Designing a nanobody against LSm1

A phenylalanine on a strand of LSm1, the U6 snRNA-associated Sm-like protein, offers a binder two things at once: an aromatic ring to lean on and a backbone to hydrogen-bond with. Around it lie other hydrophobic side chains, bordered by polar and charged ones.

Target sequence: MSFSNASLCDEVDKKLIVVLRDGKKFIGVMRTFDQFANIILQDTVERIYVGNCYSDKYLGVFFIRGDNVVILGEIVCLEYESIG

Starting nanobody: EVQLVESGGGLVQPGGSLRLSCAASGVTFSDYAMGWFRQAPGKGREFVATHIYLDGGDRTNYADSVKGRFTISRDNAGNSVYLQMNSLRAEDTAVYYCLFVPISGSSGYSSEQYWGQGTQVTVSS

Folding the sequences together gives this model.
């Protein structure tokens, strides 16, 4: 699956979930992309599901080649934006 | 092993300019991203600018707070990246960190990242 530059421009600086061809799921803030939809995420976690539960593994800055992305979606997370 | 050295920080009056440099050594990658983040006292690390170089192309991106005032660039050899900061404001006061992200063609994704020690920028009258 390929994503257009215009679509990715709308998602810059937003918290995204990214699902890859190998089934892994990453959540982070997209800070940049290039013309091939390669992506840099900030504050990235890998979300690992086991049954009805999940755990997150913190990764920090994370690079993803665009040809590995199957699904890209915006997450609205009230706790992420809450006053801590 | 990759090492990053930032330089060019200092004290400047509001409206002034500074140019930061980040020199990378031990670099063997042909594809990479480099960039700048900053951290003000008592605050988290904030994205400033990136430069990605992959498959012969490149792209820059800037945080909204610095667009039109800051410019990221690199030398043609690709071993150094620069941040030209114009029209500086008190809120630009921070330690500025250089980031280097090597890009592997085989894995499809990576958490490998390298950070410099930081250079202080202080904007004060």
């Amino acid at each position: 699956m390929s994503f257009s530059n215009a679509s990715l421009c709308d998602e810059v600086d937003k918290k995204l979930i990214v699902v890859l061809r190998d089934g892994k799921k990453f959540i982070g803030v997209m800070r940049t992309f290039d013309q091939f939809a390669n992506i840099i995420l900030q504050d990235t976690v890998e979300r690992i599901y086991v049954g009805n539960c999940y755990s997150d593994k913190y990764l920090g800055v994370f690079f993803i080649r665009g040809d590995n992305v199957v699904i890209l979606g915006e997450i609205v997370c009230l706790e992420y934006e809450s006053i801590g | 092993e990759v090492q990053l050295v930032e330089s060019g920080g200092g004290l400047v009056q509001p409206g002034g300019s500074l140019r930061l440099s980040c020199a990378a050594s031990g670099v063997t990658f042909s594809d990479y991203a480099m960039g700048w983040f900053r951290q003000a006292p008592g605050k988290g690390r904030e994205f400033v600018a990136t430069h990605i170089y992959l498959d012969g192309g490149d792209r820059t991106n800037y945080a909204d707070s610095v667009k039109g005032r800051f410019t990221i660039s690199r030398d043609n050899a690709g071993n150094s990246v620069y941040l030209q900061m114009n029209s500086l404001r008190a809120e630009d006061t921070a330690v500025y960190y250089c980031l280097f992200v090597p890009i592997s063609g085989s894995s499809g994704y990576s958490s490998e990242q390298y950070w410099g020690q930081g250079t202080q920028v202080t904007v004060s009258s």

That phenylalanine is target F63, which the starting nanobody meets with its CDR3 loop. Numbering is sequential along each chain and follows no antibody scheme. Every structure and binding outcome here is predicted by computation, and none is measured. Each step mutates the reference, meaning the best nanobody so far, and is compared with it.

1. What does I to F at position 52, in CDR2, do? Prediction: The design ranks better and becomes the reference. Isoleucine touches only target D34, whereas the ring reaches T32, F33, D34, N38 and F63, and binder V101 gains contact with target I40. The larger side chain probably covers this surface more fully.

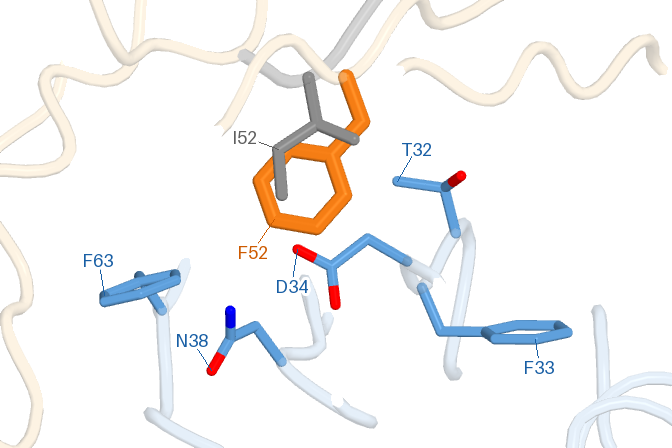
I to F at position 52, with the old side chain gray, the new one orange, and target T32, F33, D34, N38 and F63 blue. Each close-up shows one of several predicted models, with close polar atoms joined by dashes; the description keeps to bonds found in a majority of the models.

2. How does F to G at position 52 fare? Prediction: It ranks worse, so F52 stays. Glycine only grazes target T32, and a new backbone hydrogen bond from binder G108 to target N68 apparently cannot make up for the missing ring.

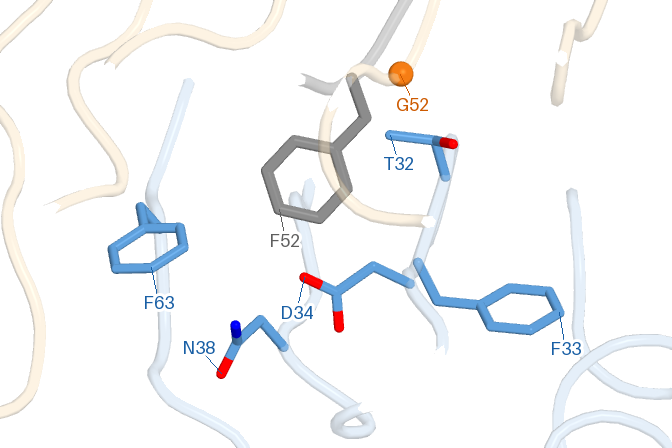
F to G at position 52, beside target T32, F33, D34, N38 and F63.

3. What follows from G to Y at position 105, in CDR3? Prediction: This is a poorer predicted binder and is set aside. Glycine has no stable target contact, tyrosine merely brushes target R65, and binder A33 loses target I40. The loop may need glycine's flexibility.

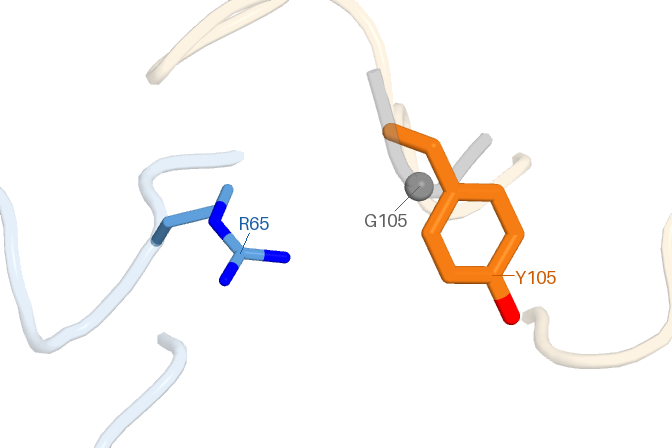
G to Y at position 105, near target R65.

4. What happens with M to S at position 34, in CDR1, plus V to L at position 101 and P to K at position 102, in CDR3? Prediction: Together they are predicted to improve binding, and all three enter the reference. V101 touches only target I40, while leucine adds V61, F62 and F63. Neither residue at binder position 34 engages the target, and K102 makes a glancing contact with target F63 that proline lacks.

Elsewhere, binder R45 and T50 gain hydrogen bonds to target Q42 and T32, respectively, and binder D55 forms a salt bridge with target R65. Binder F52 and R59 lose target F33, and binder A33 loses target I40. Leucine's wider reach is a plausible contributor, but this step cannot separate the mutations.

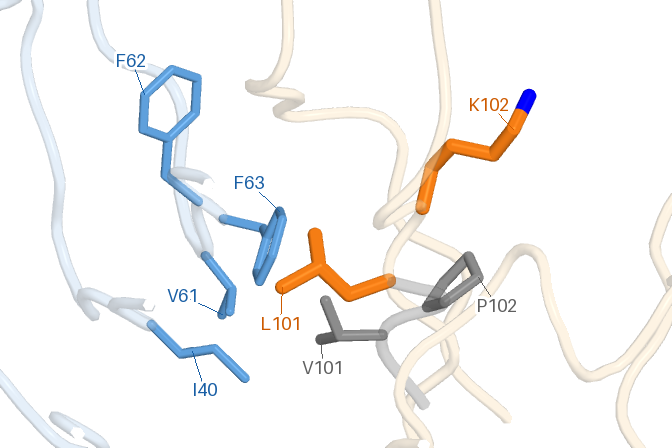
V to L at position 101 and P to K at position 102, with target I40, V61, F62 and F63.

5. How does F to N at position 52 compare? Prediction: It ranks far worse and is dropped. The ring now rests on target T32, N38 and I40, but asparagine only skims T32 and I40. The binder's T50 hydrogen bond and D55 salt bridge also disappear. As with glycine, too little hydrophobic bulk seems to remain.

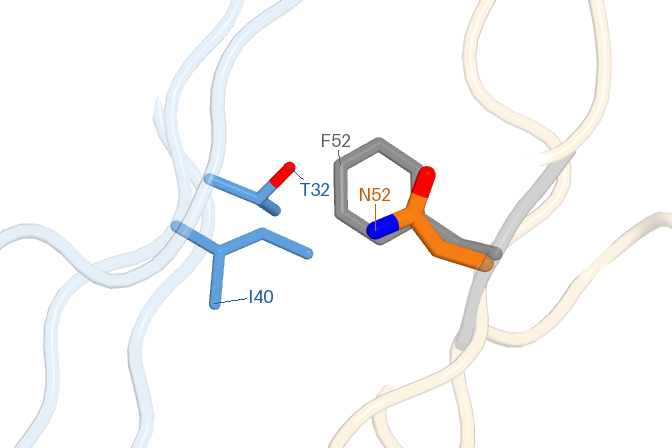
F to N at position 52, with the old binder superimposed on the new pose, near target T32 and I40.

6. What is the effect of Y to F at position 109, in CDR3? Prediction: The mutation is predicted to impair binding, so tyrosine stays. The ring still lies against target L20, K24, F62 and I64, but loses contact with F26 and the hydrogen bond to D22. The hydroxyl likely helps by pairing with that acidic side chain.

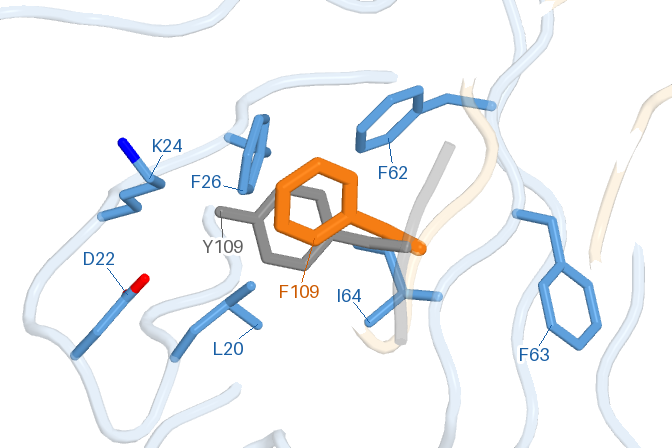
Y to F at position 109, among target L20, D22, K24, F26, F62, F63 and I64.

7. Where does G to D at position 108, in CDR3, leave the design? Prediction: It ranks worse, and glycine is kept. Aspartate preserves the backbone hydrogen bonds to target R65 and N68, and adds packing and another hydrogen bond with N68. However, binder T50 loses its bond to target T32, so the local gain may come at a cost elsewhere.

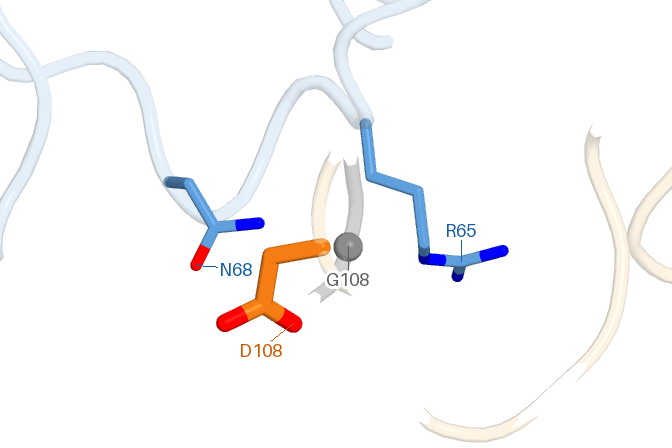
G to D at position 108, beside target R65 and N68.

8. What comes of L to F at position 101? Prediction: The result is a far poorer predicted binder and is discarded. Phenylalanine retains target I40, V61 and F63 but loses F62, and binder G108 loses its bond to target N68. Although binder F37 and F52 gain contacts, a rigid ring may fit this hydrophobic space less well than leucine.

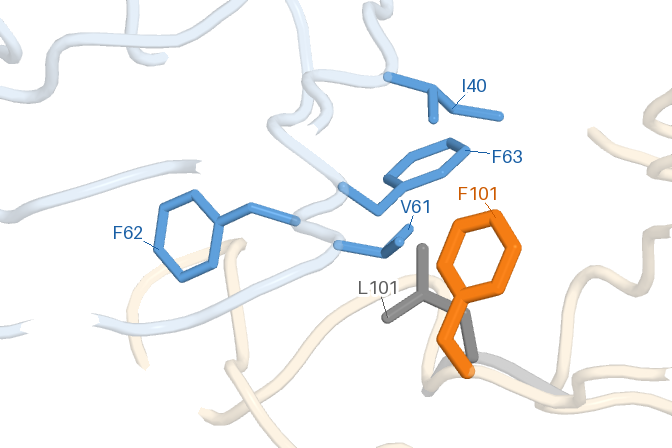
L to F at position 101, with target I40, V61, F62 and F63.

9. How does the design respond to L to A at position 99, in CDR3? Prediction: It ranks far worse, so leucine remains. Leucine rests against target V61, which alanine no longer reaches. Binder F37 picks up a contact with that valine, but seemingly cannot replace the cover that leucine gives.

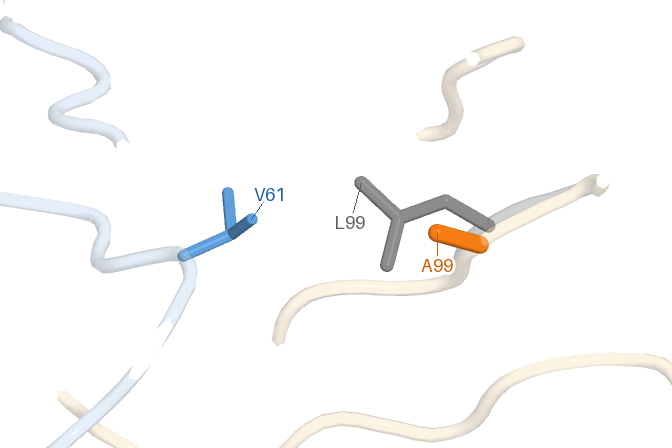
L to A at position 99, near target V61.

10. What does L to I at position 101 do? Prediction: It is predicted to impair binding greatly and is not kept. Isoleucine holds target V61 and F62 but gives up I40 and F63. The two side chains are equal in size, so the likely cause is shape, since isoleucine branches closer to the backbone.

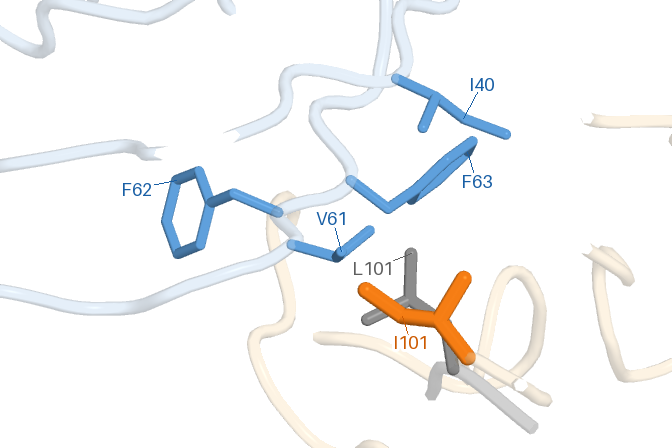
L to I at position 101, with target I40, V61, F62 and F63.

11. What follows from L to P at position 54, in CDR2, with L to D at position 99 and Q to P at position 113, in CDR3? Prediction: The variant ranks far worse and is dropped. In the reference, L54 touches target N38, L99 touches target V61, and Q113 hydrogen-bonds to the backbone of target L59 and V61. The variant cannot be placed reliably, so its contacts are unknown. A charge beside valine or a backbone constrained by proline could each be responsible.

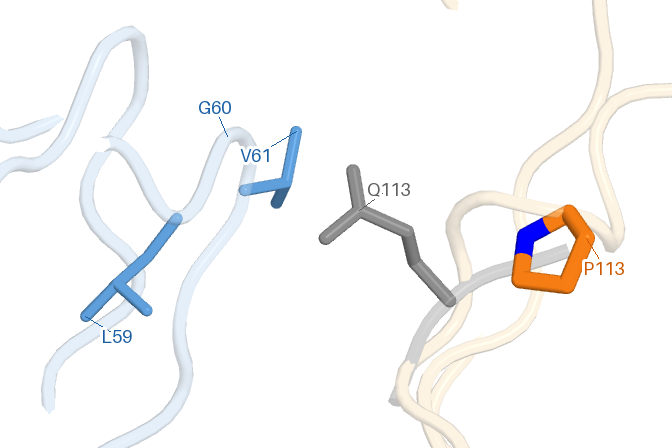
Q to P at position 113, with the variant overlaid on the earlier pose, near target L59, G60 and V61.

12. How does D to Y at position 55, in CDR2, fare? Prediction: It gives a poorer predicted binder, and aspartate stays. The salt bridge to target R65 becomes a hydrogen bond, and binder R59 loses its own salt bridge to target D34. Charge pairing appears to suit this region better than a neutral ring.

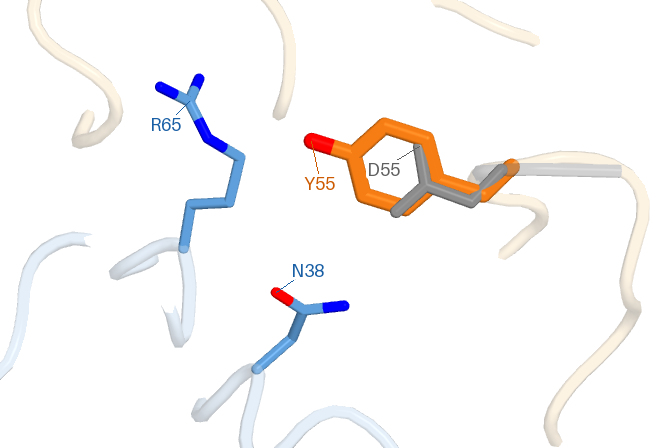
D to Y at position 55, beside target N38 and R65.

13. What is the effect of S to T at position 110, in CDR3? Prediction: The design ranks worse, leaving serine in place. Both residues pair backbone to backbone with target F63, and threonine also presses against it. These contacts do not explain the decline.

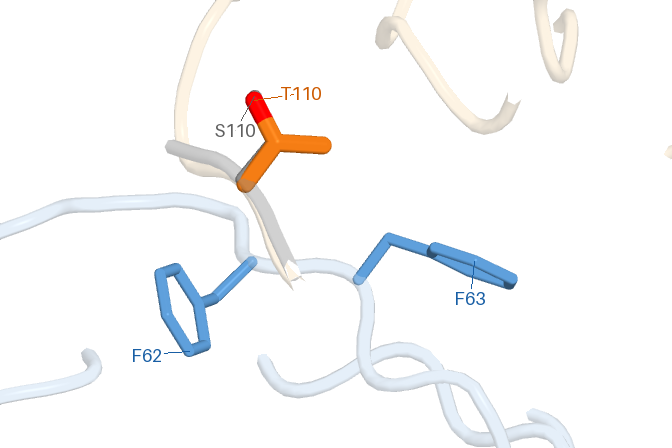
S to T at position 110, with target F62 and F63.

14. What comes of S to I at position 111, in CDR3? Prediction: This design ranks far better and becomes the reference. Serine touches target L59 and F62, yet isoleucine has no lasting target contact. Binder F37, F47 and F52 gain target V61, T32 and F63, respectively. Meanwhile binder T50 loses its hydrogen bond, L54 loses target N38, and L101 loses target I40. The benefit may be indirect, through a change in how the nanobody sits, but the contacts do not settle it.

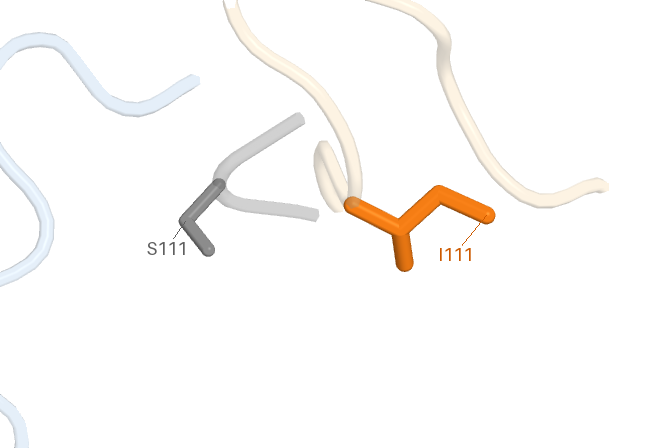
S to I at position 111, with the old binder superimposed on the new pose and no target residue close enough to draw.

15. What happens with G to W at position 108, Y to F at position 109 and S to W at position 110? Prediction: The combination is predicted to impair binding severely and is rejected. In the reference, G108 and S110 bond to the backbone of target R65 and F63, while Y109 lies on target L20, K24, F62 and I64. No dependable arrangement emerges for the variant. Two tryptophans may crowd the backbone pairing, though neither is tested alone.

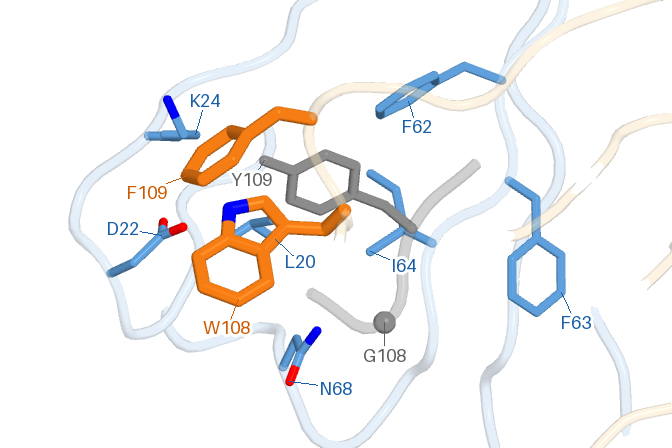
G to W at position 108 and Y to F at position 109, overlaid on the earlier pose, with target L20, D22, K24, F62, F63, I64 and N68.

16. How do A to M at position 33, in CDR1, F to Y at position 52 and Y to A at position 109 fare together? Prediction: They rank far worse, and the reference stands. Before mutation, A33 grazes target F63, F52 contacts target D34, N38, I40 and F63, and Y109 covers the patch around target F62. The variant's position on the target is uncertain. Losing the ring at 109 is a plausible cost, but the other mutations may matter too.

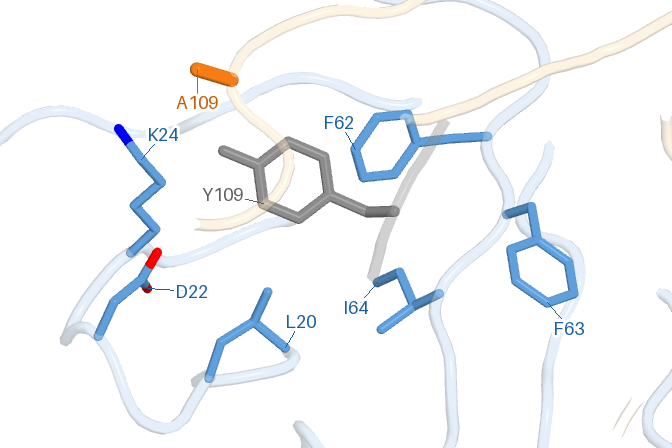
Y to A at position 109, overlaid on the earlier pose, with target L20, D22, K24, F62, F63 and I64.

17. What does L to Y at position 101 do? Prediction: It yields a far poorer predicted binder, so leucine is retained. Leucine now touches only target V61, yet the tyrosine variant finds no trustworthy placement. Taken with the phenylalanine and isoleucine results, this suggests a space that is selective about shape.

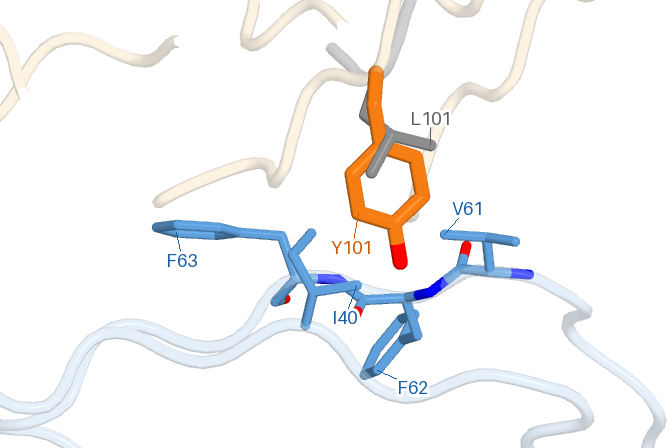
L to Y at position 101, overlaid on the earlier pose, with target I40, V61, F62 and F63.

The best design is the one from step 14, which ranks far better than the start and has a confidently predicted interface. It carries S34, F52, L101, K102 and I111.

Final nanobody: EVQLVESGGGLVQPGGSLRLSCAASGVTFSDYASGWFRQAPGKGREFVATHFYLDGGDRTNYADSVKGRFTISRDNAGNSVYLQMNSLRAEDTAVYYCLFLKISGSSGYSIEQYWGQGTQVTVSS

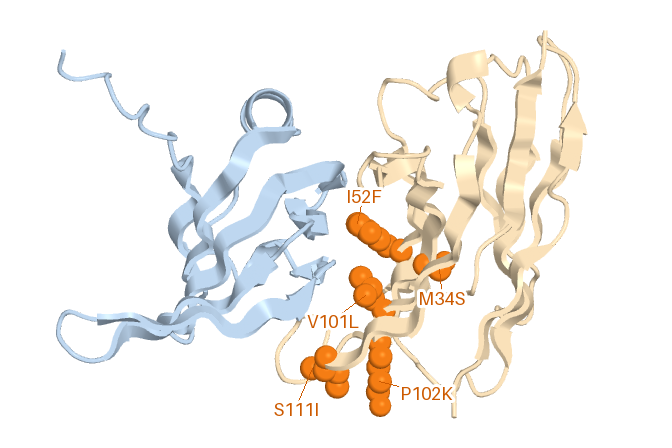
The whole final complex, with the target pale blue, the binder pale orange, and side chains that differ from the start as orange spheres.

The predictions favor a binder that follows the target backbone from L59 to R65, hydrogen-bonding through binder G108, S110 and Q113, while covering the neighboring hydrophobic side chains. They favor phenylalanine at binder position 52 over target I40 and F63, leucines at 99 and 101 against target V61, and tyrosine at 109 on target L20, K24, F62 and I64, although its bond to target D22 is absent from the final model. Binder D55 and R59 supply opposite charges for target R65 and D34, and the binder's framework adds aromatic packing through F37, F47 and W115. Isoleucine is strongly preferred to serine at 111, apparently for an indirect reason.

The predictions disfavor glycine or asparagine at binder position 52, a shortened side chain at 99, rings or early branching at 101, and replacing the charge at 55 with a neutral ring. They also favor leaving G105, G108 and S110 small, even where a larger residue adds a contact.